The binder covered a mostly helical face of Competence protein ComFB, from an Oscillospiraceae bacterium. Nonpolar side chains lined the middle of this surface, with charged residues and exposed loops around them. Every structure and outcome here reflects a prediction of the interface, and none was measured in a laboratory.

Target sequence: MNTEKIENIYLTLIGQMEDAFCVPGVENLFAEGSECDCSYTQMLDAYGRLRDRLGVDDEDADVEQIINALRKIEKIISMKMFEYGMNFAGG

Starting binder, a 124-residue nanobody: QVQLQESGGGLVQAGGSLKLSCTASGLGVRKANLGWFRQIARKKREFVASIRGYDGYTNYLDSVKGRFIISRDDAKNTLYLQMNSLKPEDTAVYYCAALVLGILSRDADDYDYWGQGTQVTVSS

This is the structural model for those sequences.
Amino acid sequence: MNTEKIENIYLTLIGQMEDAFCVPGVENLFAEGSECDCSYTQMLDAYGRLRDRLGVDDEDADVEQIINALRKIEKIISMKMFEYGMNFAGG
Amino acid sequence: QVQLQESGGGLVQAGGSLKLSCTASGLGVRKANLGWFRQIARKKREFVASIRGYDGYTNYLDSVKGRFIISRDDAKNTLYLQMNSLKPEDTAVYYCAALVLGILSRDADDYDYWGQGTQVTVSS
Repeated sequence: MNTEKIENIYLTLIGQMEDAFCVPGVENLFAEGSECDCSYTQMLDAYGRLRDRLGVDDEDADVEQIINALRKIEKIISMKMFEYGMNFAGG
Repeated sequence: QVQLQESGGGLVQAGGSLKLSCTASGLGVRKANLGWFRQIARKKREFVASIRGYDGYTNYLDSVKGRFIISRDDAKNTLYLQMNSLKPEDTAVYYCAALVLGILSRDADDYDYWGQGTQVTVSS
């Protein structure tokens, strides 16, 4: 229950839940035009320009590793911060 | 609860076609990075194809390029894999997977959500 509920909040927050399943009271930080949406789009655009300059195929494994490693770090920290918030907020 | 459910697998003769579906529940496929992986017994899951939810950018394993087509229908919250000109070496359990906020990856370990898999068997 705790893990599944936290996951639903996270997915709602990043705009990835189906509308019918969104957690009430949780905003979408990735709404069109938001700072998160724009930053993510800028990252995608920069990757596209880098691929063009390198003349590589559709993907570059090193760039993928950098981006996805940072995403994993972000998710782990976010989930842990929420967990600690719940545990210490009970105080 | 987030669920991914594959369907459309089965037995087909070499040269034939199958269309796999992956219906998501809870998770929206729009803006998600989605992939198909396949597994032959006791081996690691092999990347097959991926599609970026944001703009529809696709990538393919070299051996399936030109034969397989990944697509999605955001209104149906469903990912597809059209498999044409099937070969016996395409025999595997096929899994759909989702990776949110990152970018497309060929590494199965990067994906957060997985379906249960659907068997595809190609006879000669």

Numbering runs sequentially along each chain, without an antibody scheme. At the start, the binder's CDR1 lay along target Q16 to E18, its CDR2 reached target L44 and E59, and its CDR3 spanned the middle. All substitutions were in the binder, and each variant was compared with the parent, the best design up to that point.

## Variant 1: Y54W, L99Q, Y113P

Were the binder to take on Y54W, L99Q and Y113P, the predicted result would be a loss of binding. In CDR2, W54 kept the packing on target L44 and added contact with target Y40. In CDR3, Q99 no longer packed on target R71, and P113 gave up the tyrosine's contacts with target E7 and L11. Those losses may have outweighed the gain, and the parent stayed.

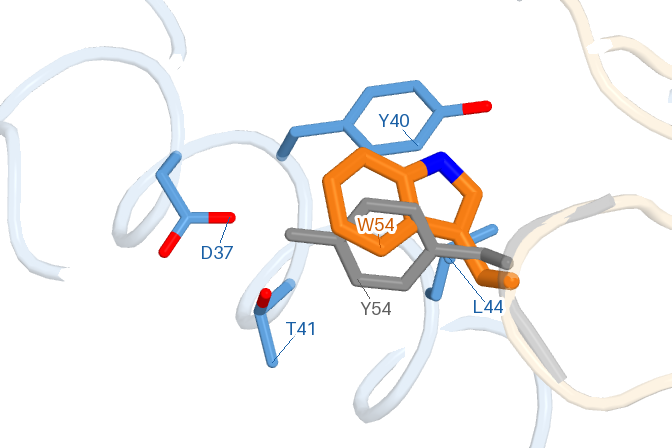
Y54W beside target Y40 and L44, with the old side chain in gray, the new one in orange and target residues in blue. The close-ups each come from a single predicted structure, whose polar contacts are dashed; some don't hold up in repeat predictions, and the text doesn't count them.

## Variant 2: L27T, Y57Q, Y113N

According to the prediction, L27T, Y57Q and Y113N made the binder far worse at holding the target, and they were dropped. No reliable placement emerged, so the new contacts were unknown. Binder L27 and Y113 had both rested on target L11, and shrinking them to polar side chains plausibly removed that cover.

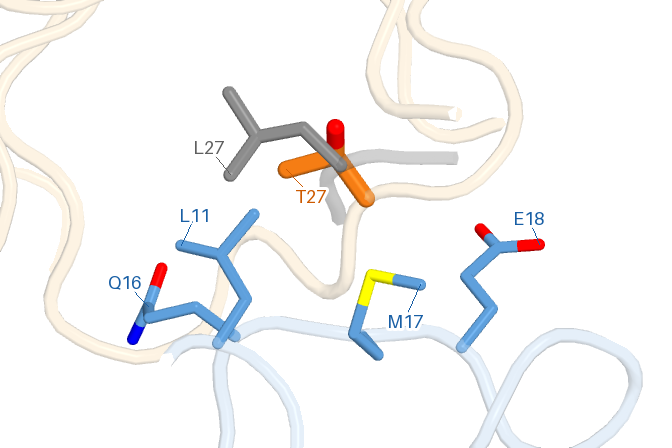
L27T with target L11, Q16, M17 and E18.

## Variant 3: Y57I

It was through Y57I that the binder was modified, and its predicted affinity held about steady. The tyrosine had packed on target D58, whereas isoleucine only grazed target R51. The ring apparently contributed little at this charged edge, and the parent was unchanged.

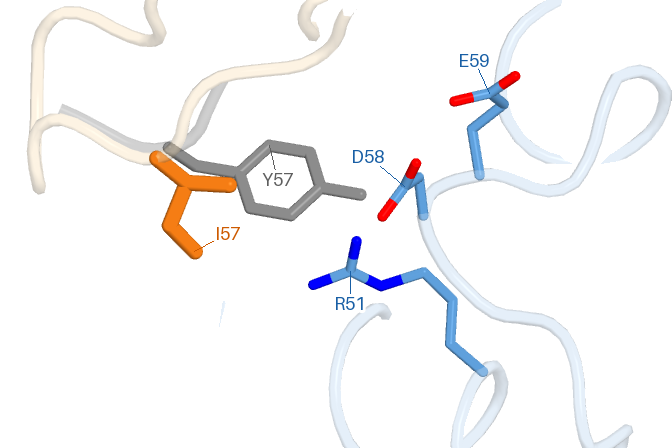
Y57I near target R51, D58 and E59.

## Variant 4: G26L

There was reason to expect that G26L would make binding neither stronger nor weaker. Leucine preserved this CDR1 position's backbone pairing with target E18 and added packing on target F21. There was evidently room for a side chain, but no clear benefit, so glycine stayed.

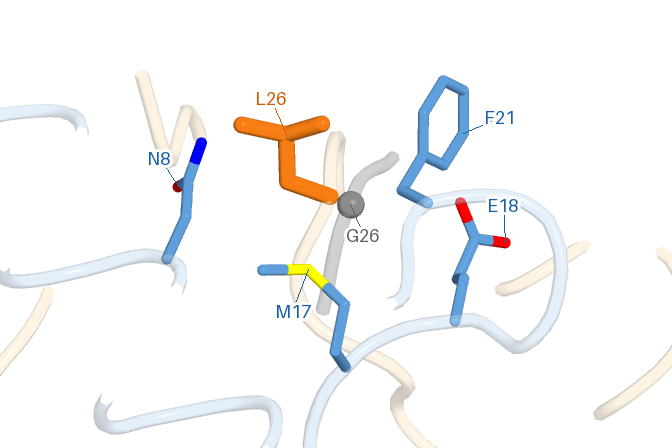
G26L with target M17, E18 and F21.

## Variant 5: G26N

With G26N, the predicted result was essentially no change in binding. Asparagine made the same backbone hydrogen bonds to target E18 as glycine. Such bonds need no particular side chain, which may explain the tolerance. The substitution was not kept.

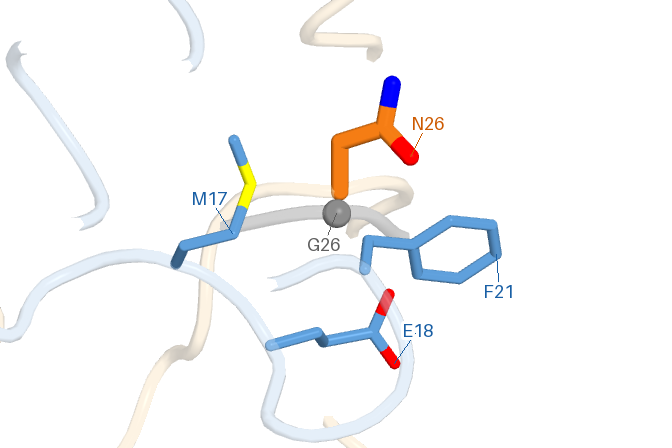
G26N with target M17, E18 and F21.

## Variant 6: Y54R, D110F

Y54R and D110F left the binder, by prediction, no better or worse at holding the target. R54 exchanged packing on target L44 for packing on Y40, a salt bridge to D37 and a hydrogen bond to T41. F110 lost the salt bridge to target K72 but lay against target Q65, N68 and A69. Gains and losses may have cancelled, and neither substitution was retained.

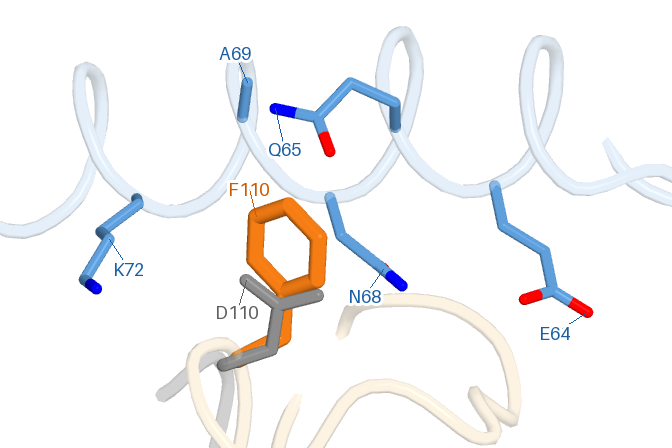
D110F beside target Q65, N68, A69 and K72.

## Variant 7: Y57R, V100P

The binder was modified through Y57R and V100P, and its predicted affinity rose. Binder R57 formed a salt bridge with target E59 and a hydrogen bond to the backbone of target D57, suiting that acidic loop despite the like charge of target R51 nearby. P100 kept valine's packing on target L11 and Q16, though not I14, and its ring may have stiffened CDR3. The pair shared the credit, and this variant became the parent.

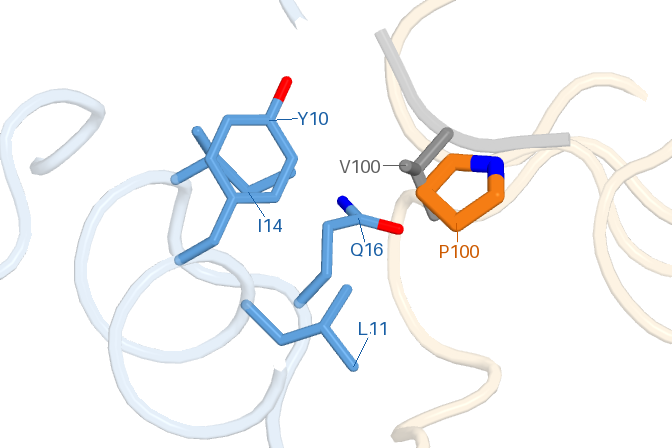
V100P with target L11, I14 and Q16.

## Variant 8: N59T, L101V, G102D

N59T, L101V and G102D were expected to make binding much weaker, and the complex could not be modelled with confidence. Binder N59 had been marginal, but L101 had nestled among target I14, F30, Y40 and R71, and the backbone of G102 had bonded to target Y40. Shortening the leucine or putting a charge beside it could each have disrupted this center. The parent stayed.

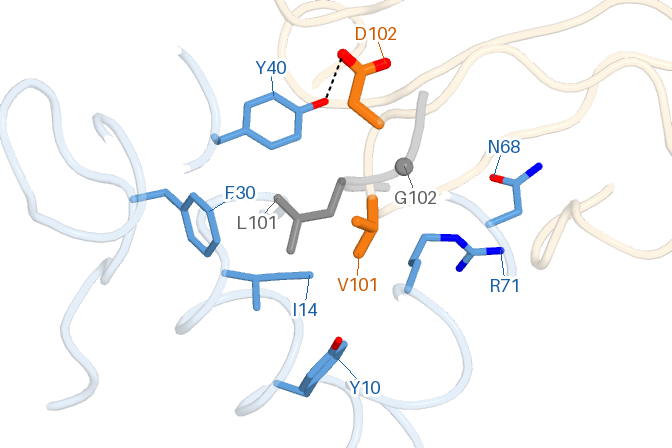
L101V and G102D amid target I14, F30, Y40 and R71.

## Variant 9: G26W, G28W, Y54N

Were the binder to take on G26W, G28W and Y54N, predicted binding would decline. Both tryptophans preserved backbone pairing and added packing, W26 on target M17 and F21, and W28 on target M17 to D19. N54 still touched target L44 but lost the tyrosine's contacts with D37, Y40 and T41. Either that loss or the bulk in CDR1 could have been responsible, and all were discarded.

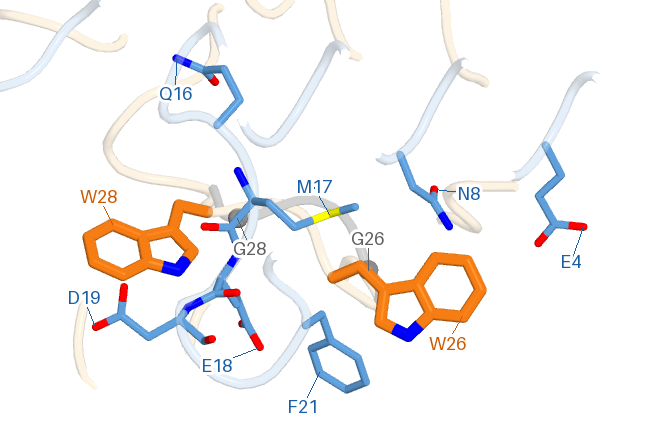
G26W and G28W along target Q16 to D19 and F21.

## Variant 10: L104F, S105N, D112S

According to the prediction, L104F, S105N and D112S left the binder's hold about the same. F104 extended its packing from target E59 to E64, which binder N105 also engaged. S112 surrendered the aspartate's salt bridges to target R71 and K75. Those bridges were either dispensable or offset by the new contacts, and the parent stood.

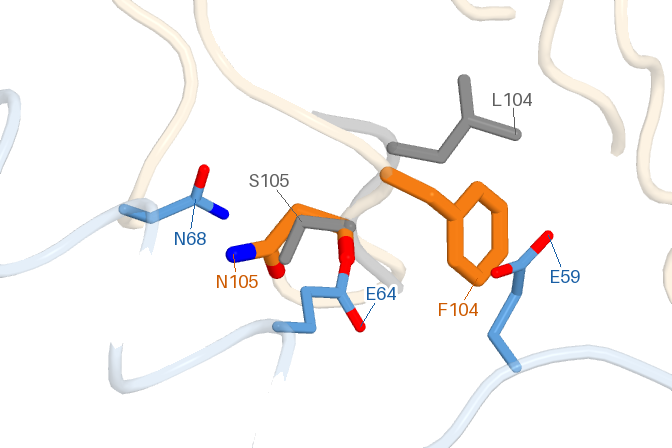
L104F and S105N near target E59, E64 and N68.

## Variant 11: I103V, D107N

With I103V and D107N introduced, computed affinity held roughly steady. The shorter V103 no longer reached target Y47 but kept its packing on E64 and I67 and its backbone bond to N68. Binder position 107 made no lasting contact as either residue. Reaching target Y47 seemed optional, and the parent was retained.

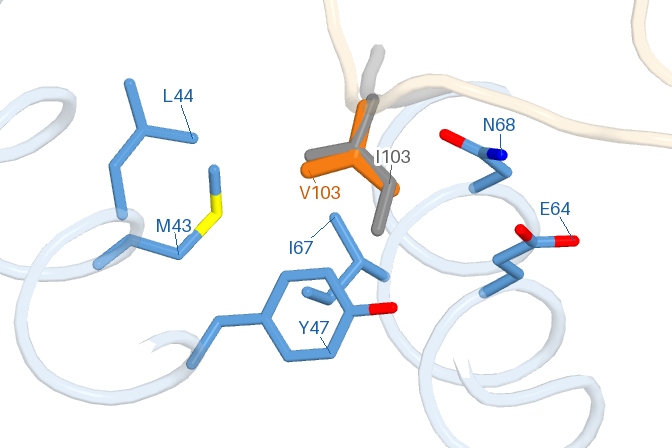
I103V with target Y47, E64, I67 and N68.

## Variant 12: A32V, R57S, D110N

There was reason to expect that A32V, R57S and D110N would weaken binding. Binder V32, like alanine, only brushed target Q16, while N110 gained contact with target N68 and R71. Binder S57 lost all of the arginine's contacts, including the salt bridge to target E59. That was the likeliest cost, though it was not isolated, and the variant was set aside.

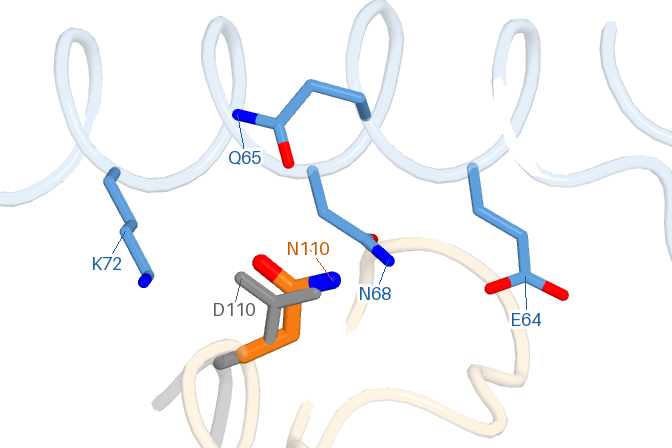
D110N near target E64, Q65, N68 and K72.

## Variant 13: L104H

With L104H, the predicted result was an improvement in binding. Histidine packed on target E59 just as leucine had, so its own contacts did not explain the gain. Nearby, the backbone of binder R106 bonded to target E64, and binder D110 bonded to target N68, though R106 lost its salt bridge to target D58. A polar ring may suit these acidic surroundings better than leucine. This variant became the parent.

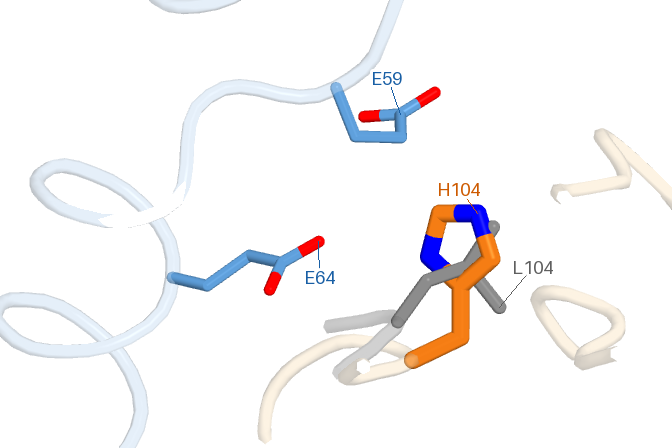
L104H beside target E59 and E64.

## Variant 14: R52S, Y113F

In the prediction, R52S and Y113F made the binder no better or worse at holding the target. S52 lost packing on target L44 but also removed a positive charge near target R51. F113 gave up the hydrogen bond to target E7 while packing on E7 and L11, suggesting that the hydroxyl was not essential. Neither substitution was carried forward.

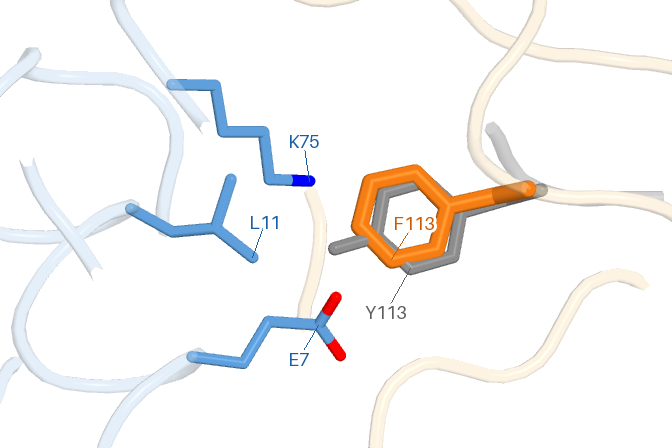
Y113F with target E7, L11 and K75.

## Variant 15: L27F, Y54F, I103P

The binder was modified through L27F, Y54F and I103P, and its predicted affinity fell steeply. F27 shifted from target Q16 to L11, and F54 lost the hydrogen bond to target D37. P103 lost packing on target L44 and the backbone bond to N68, which proline, lacking an amide hydrogen, cannot donate. Valine had preserved that bond, making proline a plausible but unproven culprit. The parent stayed.

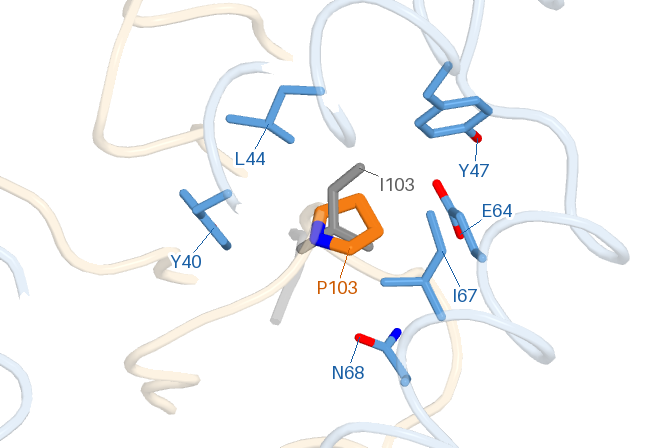
I103P among target L44, Y47, E64, I67 and N68.

## Variant 16: G26Y, G28D, Y54K

G26Y, G28D and Y54K were expected to make binding stronger. Y26 packed on target M17 and F21 while keeping the backbone bonds to E18. D28 maintained backbone pairing with target Q16, despite lying near the like-charged target D19. K54 replaced a hydrogen bond to target D37 with a salt bridge, and still packed on target Y40 and L44. Similar contacts had appeared earlier without a net gain, so no single substitution could be credited. This variant became the parent.

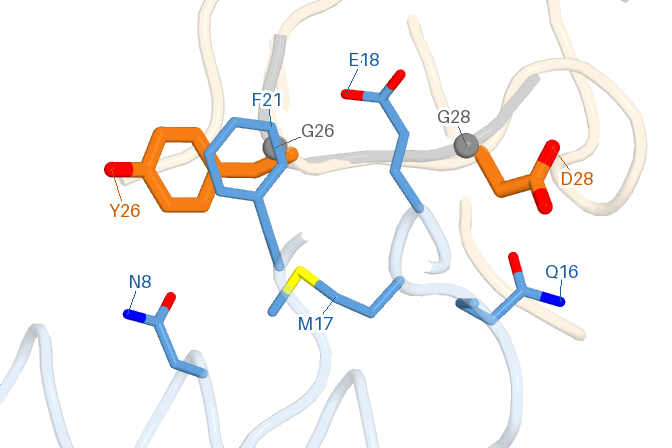
G26Y and G28D along target Q16, M17, E18 and F21.

## Variant 17: K54R, G102Q, Y113R

Were the binder to take on K54R, G102Q and Y113R, the predicted result would be a large loss of binding. R54 kept lysine's contacts and added hydrogen bonds, Q102 added packing on target N68 and R71, and R113 traded ring packing for a salt bridge to target E7. Elsewhere, binder P100, I103 and R106 lost contacts. Since R54 had been tolerated before, crowding at position 102 or loss of the ring at 113 seemed likelier causes. The parent stood.

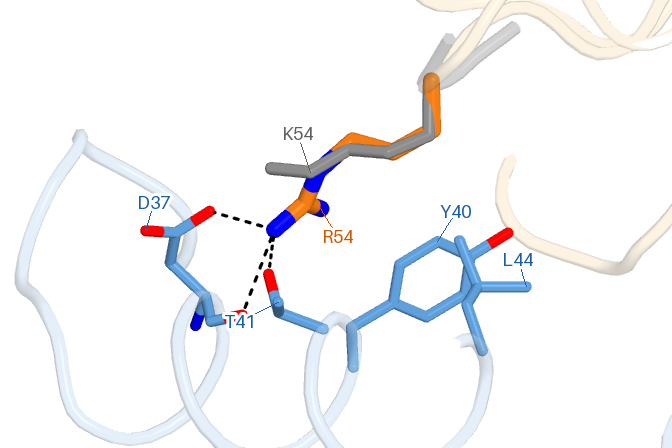
K54R with target D37, Y40, T41 and L44.

## Variant 18: I103V, D107N

According to the prediction, I103V and D107N left this parent, too, about as good at holding the target. V103 lost target L44 and Y47 but kept E64, I67 and the backbone bond to N68, while binder N107 made no stable contact. The retained contacts apparently sufficed, and the parent was unchanged.

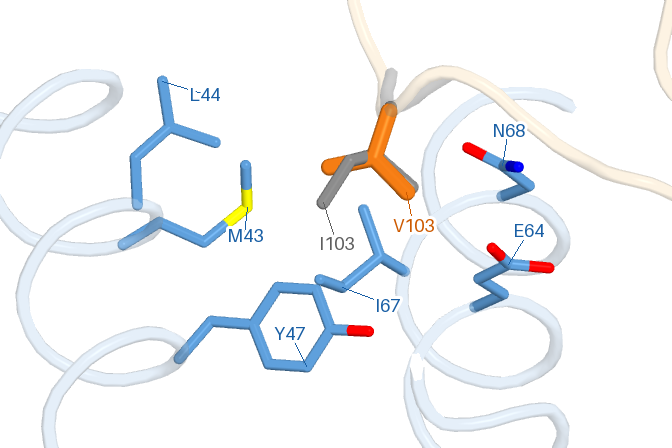
I103V with target L44, Y47, E64, I67 and N68.

## Variant 19: P100V, I103V

With P100V and I103V introduced, predicted affinity fell. V103 behaved as before, while V100 packed on target I14 and Q16 in place of L11 and Q16, and binder L101 lost its packing on target Y40. Because I103V had been tolerated alongside D107N, the decline pointed toward the loss of proline, perhaps through a looser CDR3. The variant was not kept.

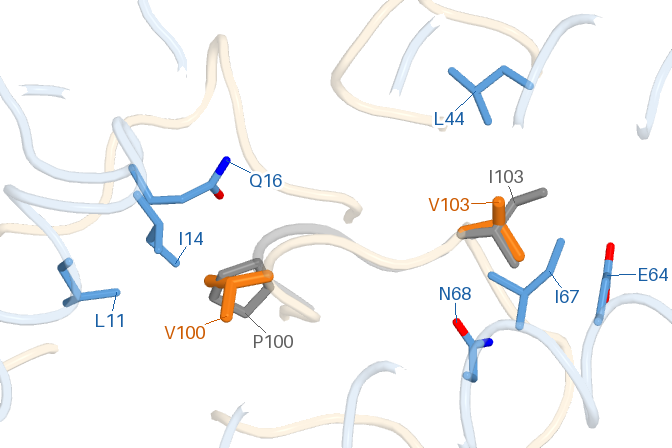
P100V and I103V with target L11, I14, Q16, E64, I67 and N68.

## What the predictions favor

The best design overall was variant 16, carrying G26Y, G28D, Y54K, Y57R, V100P and L104H. It was predicted to bind far better than the starting nanobody, with a confidently modelled interface.

Final sequence: QVQLQESGGGLVQAGGSLKLSCTASYLDVRKANLGWFRQIARKKREFVASIRGKDGRTNYLDSVKGRFIISRDDAKNTLYLQMNSLKPEDTAVYYCAALPLGIHSRDADDYDYWGQGTQVTVSS

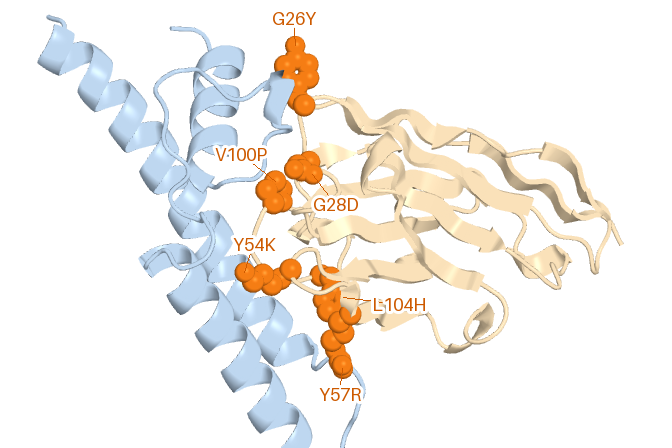
The whole final complex, with the target in pale blue, the binder in pale orange and side chains that differ from the start as orange spheres.

At the center, the predictions favored a compact, nonpolar CDR3: proline at binder position 100, leucine at 101 against target I14, F30 and Y40, and glycine at 102. Position 103 accepted isoleucine or valine, each packing on target I67 with its backbone bonded to N68. Histidine at 104, beside target E59, was the only substitution shown to help on its own.

Around that center, they favored long, positive side chains in CDR2, with binder K54 facing target D37 and binder R57 facing target E59. In CDR1, backbone pairing with target Q16 and E18 persisted through varied side chains, and the best design had tyrosine at 26 over target M17 and F21, leucine at 27 and aspartate at 28. Tyrosine or phenylalanine suited binder position 113, against target E7.

The changes to avoid, all inferred from combined substitutions, were replacing binder P100, L101, G102 or L27, putting proline at 103, shortening R57 to serine and removing the aromatic ring at 113. Added contacts alone were a poor guide to predicted binding, especially when the fit of the central CDR3 residues was disturbed.